The binder covers a mixed surface on a nuclear transport factor 2 family protein from the Terrabacteria group: a loop rich in charged residues and its flanking strands, one face of a helix, several further strands and the end of the chain. The binder is a nanobody, and both chains are numbered sequentially, without an antibody numbering scheme. Every structure and outcome here is a computed prediction, with no laboratory measurement behind it.

Target sequence: MTKDEIQQRIRAIYQDILIDLKVECIDDYFATDYTQVTDHDKVDLAGFKAHLSKLKEVVEKLTVESFKDELVDERQRSVFLRYDVKVLKKDGSEGVVEVYAIFKFNEEGKLVSCRELTQESNRDVQGLGSIS

Starting nanobody: QVQLQESGGGLVQPGGSLRLSCAASGFTLEYNRMSWVRQAPGEGREWVSGIRGGDGKTDYADSVKGRFTIARDNVKNTLYLLMDSLKSDDTAVYYCAKRFPGYSWILKNEYESWGQGTQVTVSS

Here is the predicted structure of the unmutated complex.
């Protein structure tokens, strides 16, 4: 994959999957052996689908305005993204989550792995702050 | 198919000890955030303890700190709650629960699955 192909593909994935939460599109973008590690928790593709389905139940709107940092490595078919997600939940609560994510593509141009760290950046949002 | 089965509850005198077990199937326990949650008669659910996927960092409710220990056996795919110095206030049904991944407040209070629970009764 070229740099431009990687950049175009990741933007399509973000729009269809992570913003629009189109669970039916997952198999078009993600390899069957996909794994994701978020804040040290690992999921496979089935777990990722369950996660997105739950997000659809809880979230009113997700917004990503821009990728603040974007680094592409063509040889490894990988992209690093740093961005903020603005979240409006259906219960009316709002917040911002900062995301640091590394994605890798296979030779077919499908996502095979993601590793990410997330951090709440809005001090209004109340939480335990623990792993609980 | 995710399944969680608790066992090891029972009747115990104040000051006694119990070990609860939760056999997990359909997923890899080591990579998933897990919790113990309890419900006393006529009350809401109370989070007791949690263990982070991967590195296994643990945390506890203030009411049980120093008395309870959460642990996991990744070979047996089994979660444990070691309960010492039990009090009458610890009487409850104890549930093993699988969490969604991440620290994001988005899903922090959501649980993917629950076991059927095991009764712990502390009485003199």
């Amino acid at each position: 994959m070229t740099k431009d192909e990687i950049q175009q593909r990741i933007r399509a994935i973000y729009q269809d999957i992570l913003i629009d939460l189109k669970v039916e599109c997952i198999d078009d973008y993600f390899a069957t052996d996909y794994t994701q590690v978020t804040d040290h928790d690992k999921v496979d593709l089935a777990g990722f689908k369950a996660h997105l389905s739950k997000l659809k139940e809880v979230v009113e709107k997700l917004t990503v305005e821009s990728f603040k940092d974007e680094l592409v490595d063509e040889r490894q078919r990988s992209v690093f993204l740093r961005y903020d997600v603005k979240v409006l939940k259906k219960d009316g609560s709002e917040g911002v989550v900062e995301v640091y994510a590394i994605f890798k593509f296979n030779e077919e141009g499908k996502l095979v792995s993601c590793r990410e760290l997330t951090q709440e950046s809005n001090r209004d949002v109340q939480g335990l702050g623990s792993i609980s | 198919q995710v399944q969680l089965q608790e066992s090891g509850g029972g009747l115990v005198q104040p000051g006694g000890s119990l070990r609860l077990s939760c056999a997990a199937s359909g997923f890899t326990l080591e990579y998933n955030r897990m919790s113990w949650v309890r419900q006393a008669p006529g009350e809401g659910r109370e989070w007791v303890s949690g263990i982070r996927g991967g590195d296994g960092k643990t945390d506890y409710a203030d009411s049980v700190k120093g008395r309870f220990t959460i642990a996991r056996d990744n070979v047996k795919n089994t979660l444990y709650l070691l309960m010492d110095s039990l009090k009458s206030d610890d009487t409850a049904v104890y549930y093993c629960a699988k969490r969604f991944p991440g620290y994001s407040w988005i899903l922090k209070n959501e649980y993917e699955s629950w076991g059927q629970g095991t009764q712990v009764t502390v009485s003199s």

In the starting model, the nanobody's first two binding loops, CDR1 and CDR2, meet target H40, D41, K42 and I131. The long CDR3 reaches across the target helix at A50 to V58 and onto the strands around V87 and E120. Each design is built from and compared with the reference, the highest-ranking sequence so far, which is initially the starting nanobody. All substitutions are in the binder.

N32→I/F100→L ranks lower than the reference. In CDR1, N32 only grazes target K42, whereas F100 in CDR3 lies against target A50, H51 and K54. Leucine may cover that helix less well than an aromatic ring, but the variant cannot be placed reliably, and the two effects cannot be separated.

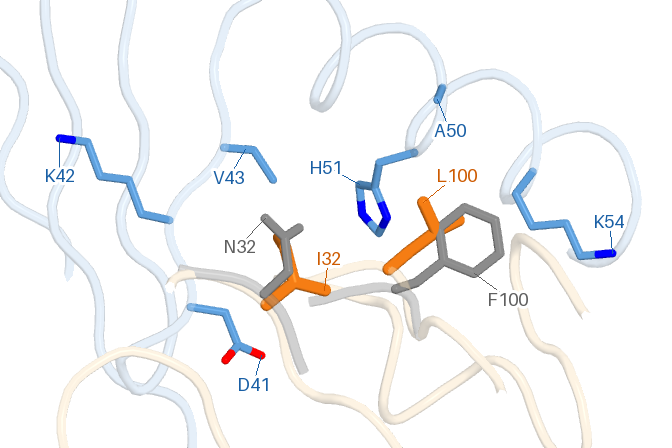
F100→L and N32→I are shown with old side chains in gray, new ones in orange, and target residues, including K42, H51 and K54, in blue. Here and below, any dashes link polar atoms that lie close in one sampled model; only those that persist from model to model count as bonds in the text.

R33→N/R99→Y also ranks lower. R33 in CDR1 forms a salt bridge with target D41 and a hydrogen bond to the backbone of target I131, while R99 in CDR3 bonds to the backbone of target S132. The replacements may not reproduce these long polar reaches, although no dependable model shows what they do instead.

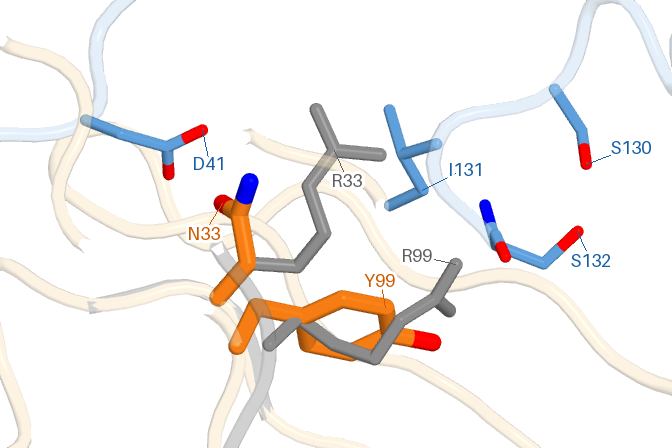
R33→N/R99→Y is laid onto the reference pose beside target D41, I131 and S132.

G53→R lowers the ranking on its own. This CDR2 glycine hydrogen-bonds through its backbone to target D41. The variant's placement is uncertain, but such a close backbone approach plausibly leaves little room for arginine, even with an acidic residue nearby.

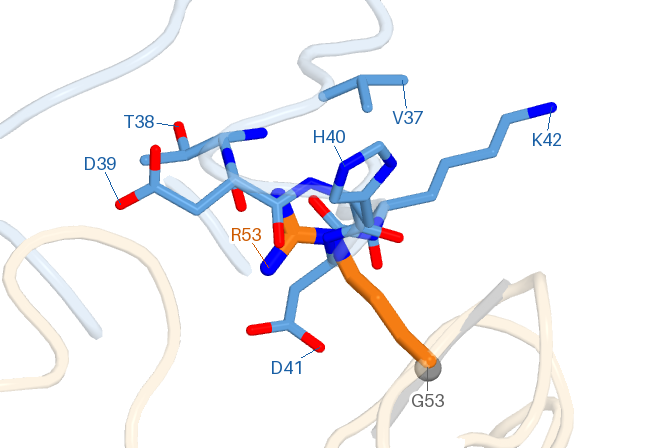
G53→R is overlaid on the reference pose near target D39, H40 and D41.

With G50→L/E110→R, the design falls below the reference. G50 in CDR2 scarcely reaches target I131, while E110 in CDR3 touches target V58 and forms a salt bridge with target K54. Arginine facing lysine could be repulsive, and leucine could crowd the glycine site. Without a reliable pose, either explanation remains open.

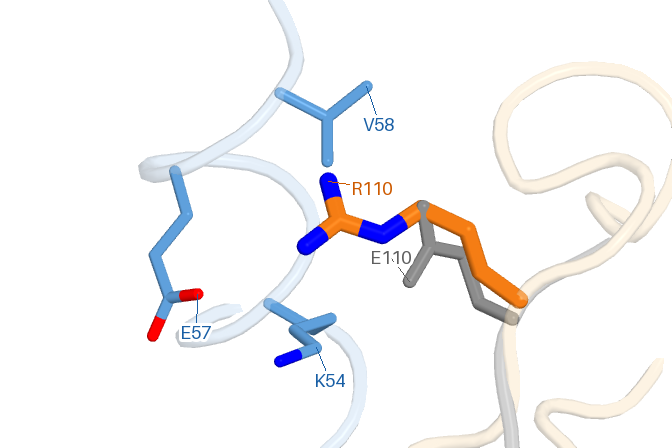
E110→R appears with target K54, E57 and V58.

R33→E/W105→F ranks about level with the reference and is not kept. E33 still touches target I131 but loses the salt bridge to target D41, and binder G53 loses its bond to that aspartate too. In CDR3, F105 retains much of the tryptophan's patch, giving up target K89 and a backbone hydrogen bond to E120 while reaching target V97 and V125. The salt bridge is evidently dispensable in this combination, though one substitution might be offsetting the other.

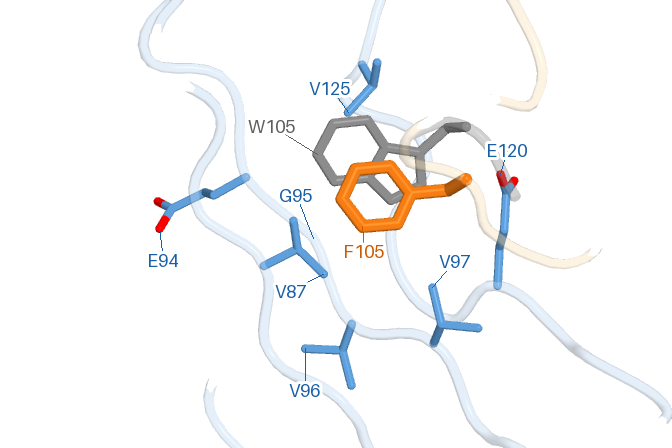
W105→F is shown among target V87, V97, E120 and V125.

A lower ranking follows R99→E/Y103→W. Within CDR3, the pair replaces the arginine that bonds to the backbone of target S132 and enlarges the ring resting on target D39. Glutamate cannot donate that hydrogen bond, and tryptophan needs more space, but the complex is too uncertain to assign a cause.

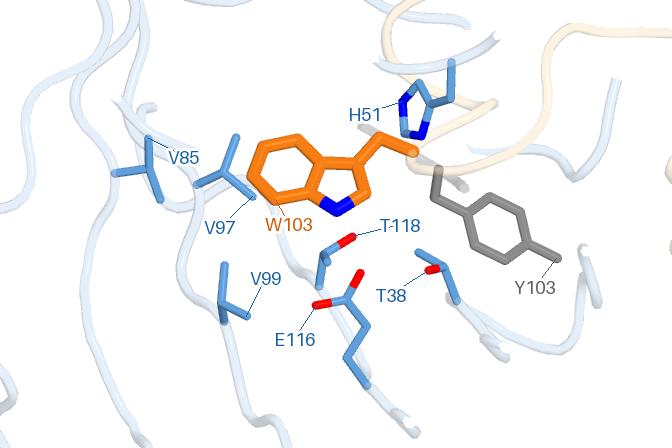
Y103→W is superimposed on the reference pose with target T38, H51, E116 and T118.

R99→H/E110→D leaves the ranking essentially unchanged, so the reference stays. H99 has no consistent target contact, and the shorter D110 pairs with target K89 in place of K54. The nanobody shifts, bringing its E112 against target K54 while losing the R33 salt bridge and G53 hydrogen bond to target D41. A rearranged interface appears to serve about as well.

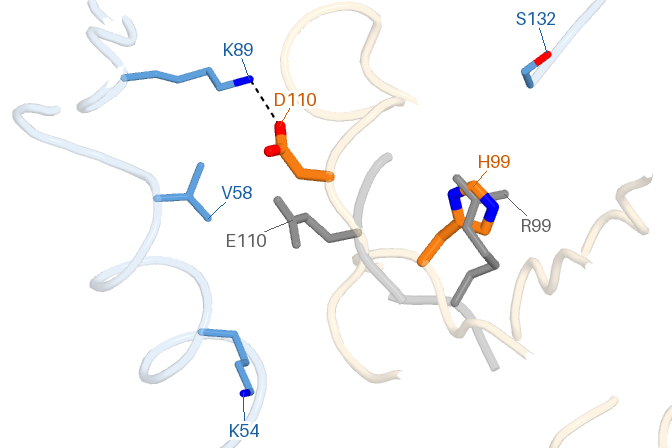
E110→D and R99→H are drawn with target K54, V58, K89 and S132.

The design carrying R33→N/G53→Y ranks lower. Both original residues engage target D41, one by its side chain and the other by its backbone. Crowding by tyrosine would agree with the result for G53→R, but no trustworthy pose emerges, and asparagine may contribute as well.

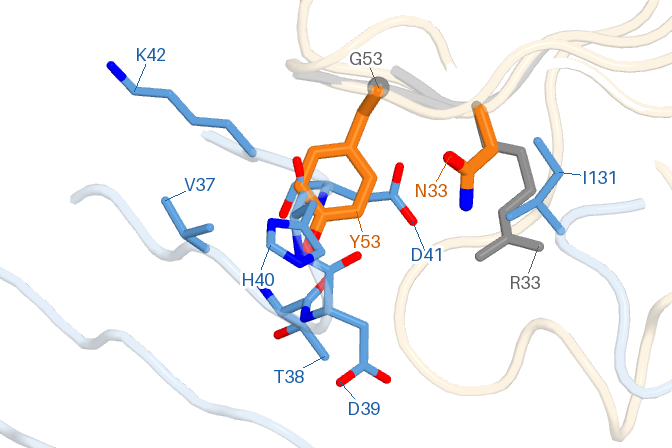
R33→N/G53→Y is laid onto the reference pose near target H40, D41 and I131.

Y31→D ranks far higher and becomes the reference. The CDR1 tyrosine simply rests against target K42, whereas aspartate keeps that contact and adds a hydrogen bond between the two backbones. Binder R33 also gains bonds to the backbones of target D39 and S130, and binder R52 bonds to target H40. A small acidic residue beside lysine may let the loops settle more closely, although no salt bridge to K42 is modelled.

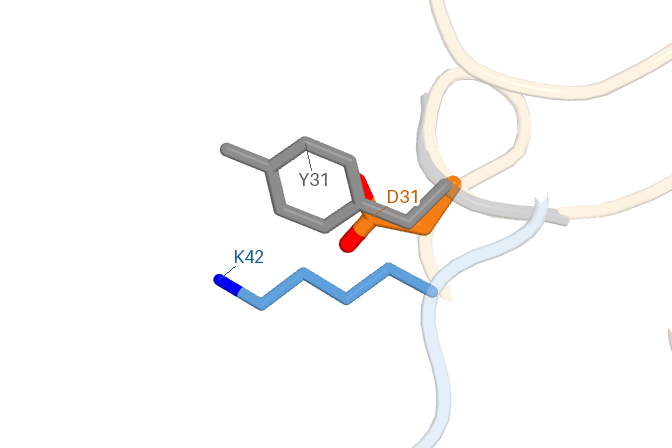
Y31→D is shown beside target K42.

F100→W raises the ranking and is carried forward with D31. In the reference, phenylalanine touches target H51 and K54, and tryptophan extends this contact to A50. Broader coverage of the helix apparently outweighs the loss of binder R33's bond to target S130 and binder E110's contact with target V58.

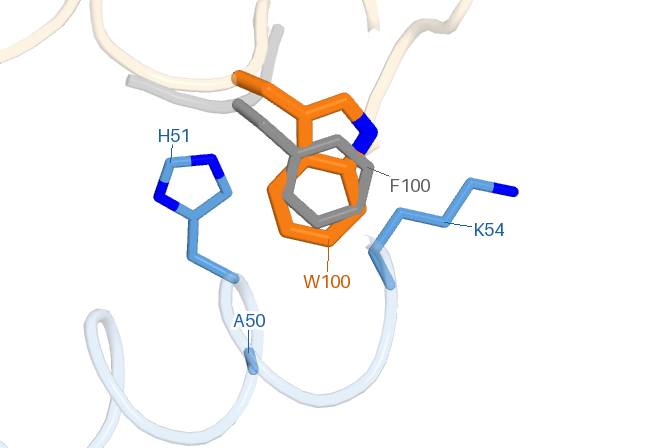
F100→W appears against target A50, H51 and K54.

G53→A drops the design far below the reference. Alanine touches target H40, but the glycine's backbone bond to target D41 disappears. Binder R33 also leaves target D39 and D41 for S130 and I131. Even a methyl group seems enough to disturb this network, suggesting that the position needs glycine's small size or backbone freedom.

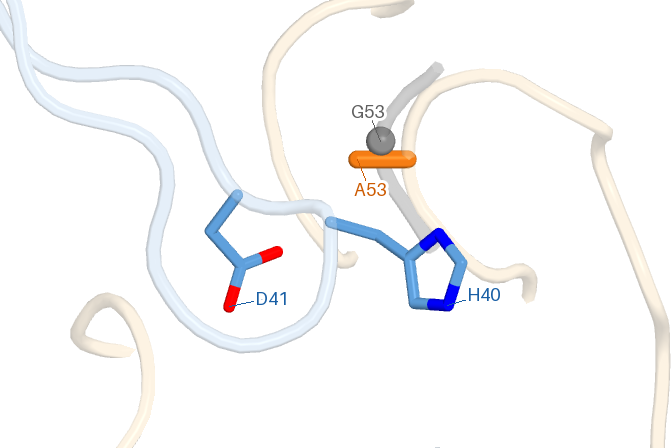
G53→A is drawn with target H40 and D41.

G102→N ranks lower. At this CDR3 position, asparagine preserves glycine's backbone bond to target D41 and adds packing and a hydrogen bond with target D39. However, neighbouring binder Y103 loses its own backbone bond to D39. The new side-chain interaction may be a poor trade for the backbone one.

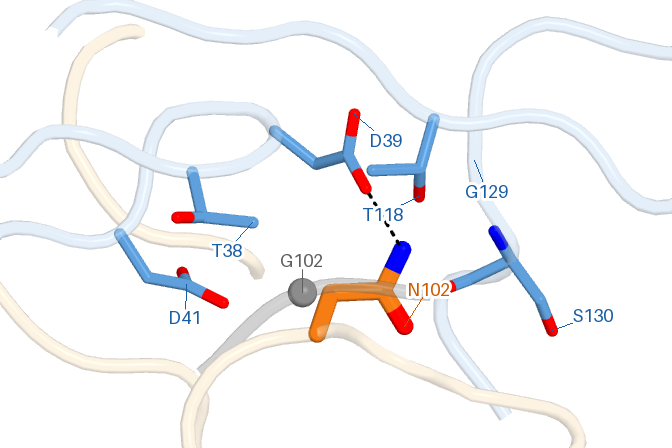
G102→N is shown near target T38, D39 and D41.

G102→R likewise comes out lower. Arginine reaches target T38 and T118 and forms a salt bridge with target E116, but the backbone bonds from binder positions 102 and 103 to target D41 and D39 are lost. Both replacements of G102 cost the Y103 bond, which suggests that glycine supports a favorable loop shape.

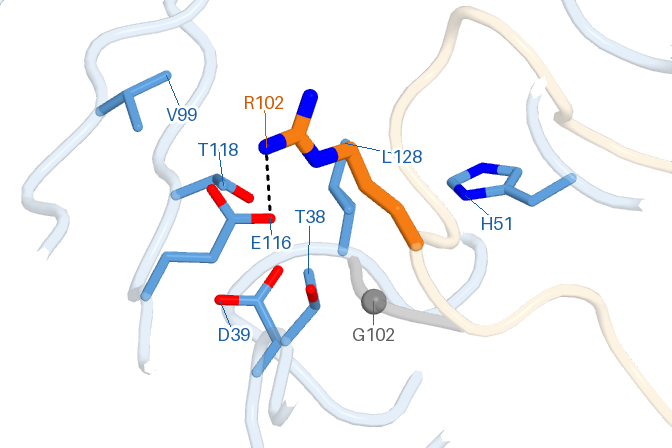
G102→R appears among target T38, E116 and T118.

N32→S/P101→L ranks higher, and both substitutions join D31 and W100 in the reference. S32, like the asparagine before it, has only marginal contact with the target. In CDR3, L101 keeps proline's contacts with target V43 and H51 and extends to Q36, T38 and D41. Fuller packing by leucine is a plausible explanation, but neither substitution is tested alone.

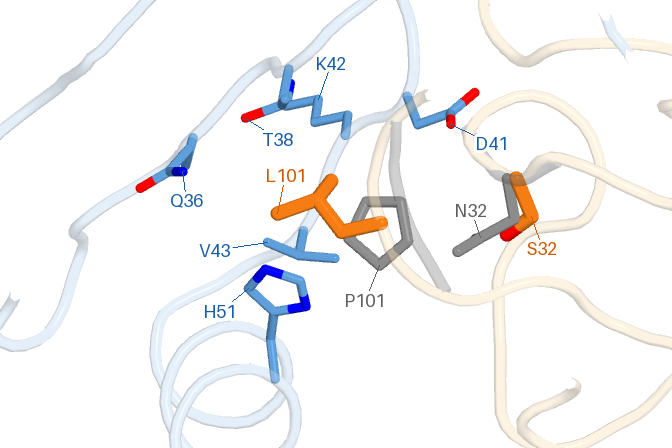
P101→L and N32→S are shown with target Q36, T38, D41, V43 and H51.

With W100→E, the ranking is far lower. Of the target helix residues A50, H51 and K54 that tryptophan covers, glutamate retains only K54, and binder I106 moves from target L55 to V97. A negative charge near lysine seems no substitute for a broad aromatic face.

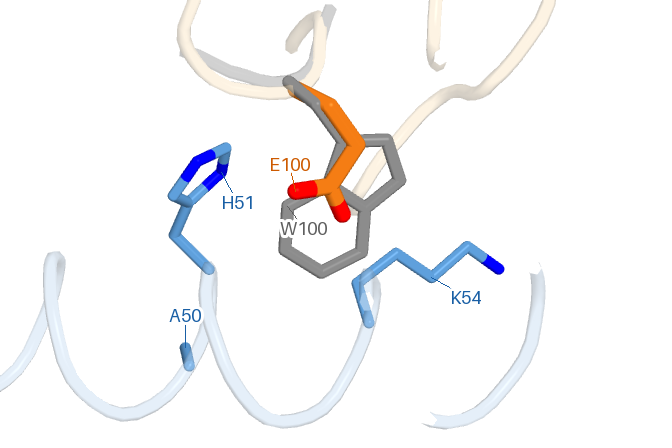
W100→E is drawn beside target A50, H51 and K54.

R52→L also ranks far lower. The CDR2 arginine lies against target H40 and hydrogen-bonds to it, while leucine, shorter and nonpolar, only brushes H40 and D41. Binder W47 and R99 lose target S132, and binder Y103 loses target S130. R52 may therefore help position the nanobody against the end of the target chain as well.

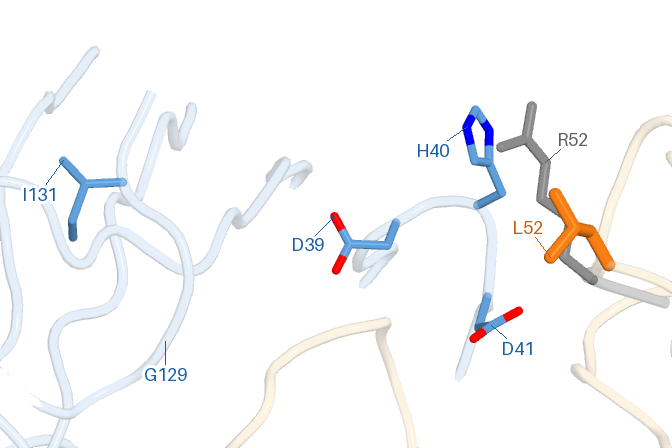
R52→L appears near target H40, D41 and I131.

D59→I/L101→D falls far below the reference. D59 in CDR2 contacts target I131, and L101 occupies the patch that includes target D41 and V43. Aspartate at 101 would remove nonpolar surface and put like charges close together. This remains an inference, since the variant has no dependable pose and I59 may share responsibility.

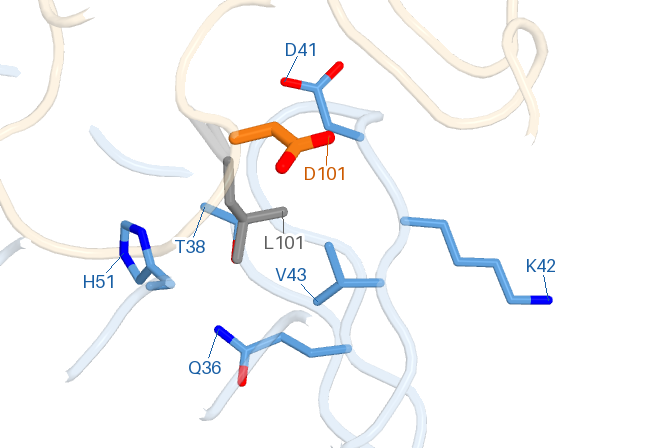
L101→D is overlaid on the reference pose among target T38, D41, V43 and H51.

R33→Y gives a much lower ranking. Tyrosine makes a backbone hydrogen bond to target D41, but arginine's salt bridge to it and bond to the backbone of target D39 are gone. Binder D59, R99 and Y103 also lose contacts with target I131, S132 and S130, respectively. Because E33 is tolerated in an earlier combination, lost charge alone is an incomplete explanation, and the bulky ring may unsettle the surrounding interface.

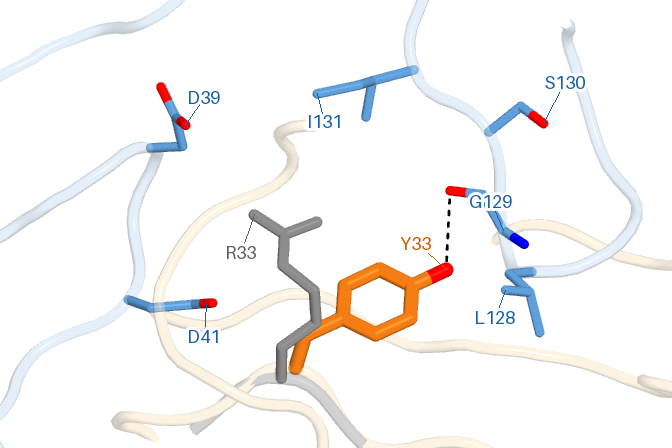
R33→Y is shown with target D39, D41, S130 and I131.

The best design overall carries Y31→D/N32→S/F100→W/P101→L. It ranks far higher than the starting nanobody, and its interface is predicted with confidence.

Final sequence: QVQLQESGGGLVQPGGSLRLSCAASGFTLEDSRMSWVRQAPGEGREWVSGIRGGDGKTDYADSVKGRFTIARDNVKNTLYLLMDSLKSDDTAVYYCAKRWLGYSWILKNEYESWGQGTQVTVSS

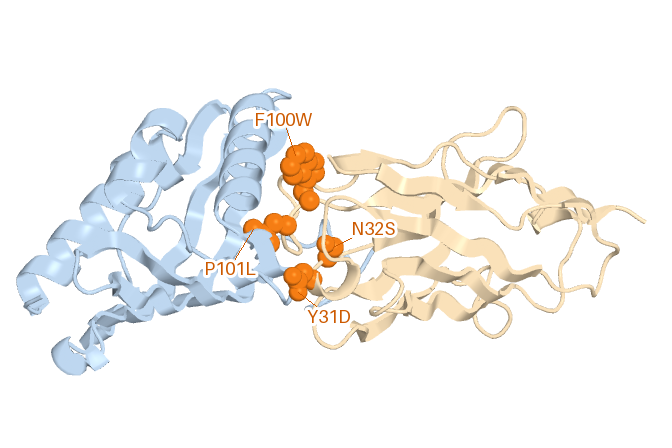
The whole final complex shows the target in pale blue and the binder in pale orange, with side chains that differ from the start as orange spheres.

The predictions favor a binder that fits closely along target D39 to K42 through hydrogen bonds, many involving the backbone. On the binder, this means a small acidic residue at 31 beside target K42, arginine at 33 reaching target D39 and D41, and arginine at 52 against target H40. Glycine is preferred at binder positions 53 and 102, where every replacement tried ranks lower, even those that add contacts.

Beside this polar network, the models favor broad packing: tryptophan at binder position 100 over the target helix, and leucine at 101, tested together with S32, against target T38, V43 and H51. Binder W105, I106 and L107 extend the interface across target V87, L55 and V58, although I106 and L107 are never varied. Binder positions 99, 105 and 110 show some latitude, accepting histidine, phenylalanine and aspartate in paired substitutions. The changes to avoid, according to the predictions, are side chains at the two interface glycines, acidic residues at 100 and probably 101, leucine at 52 and tyrosine at 33.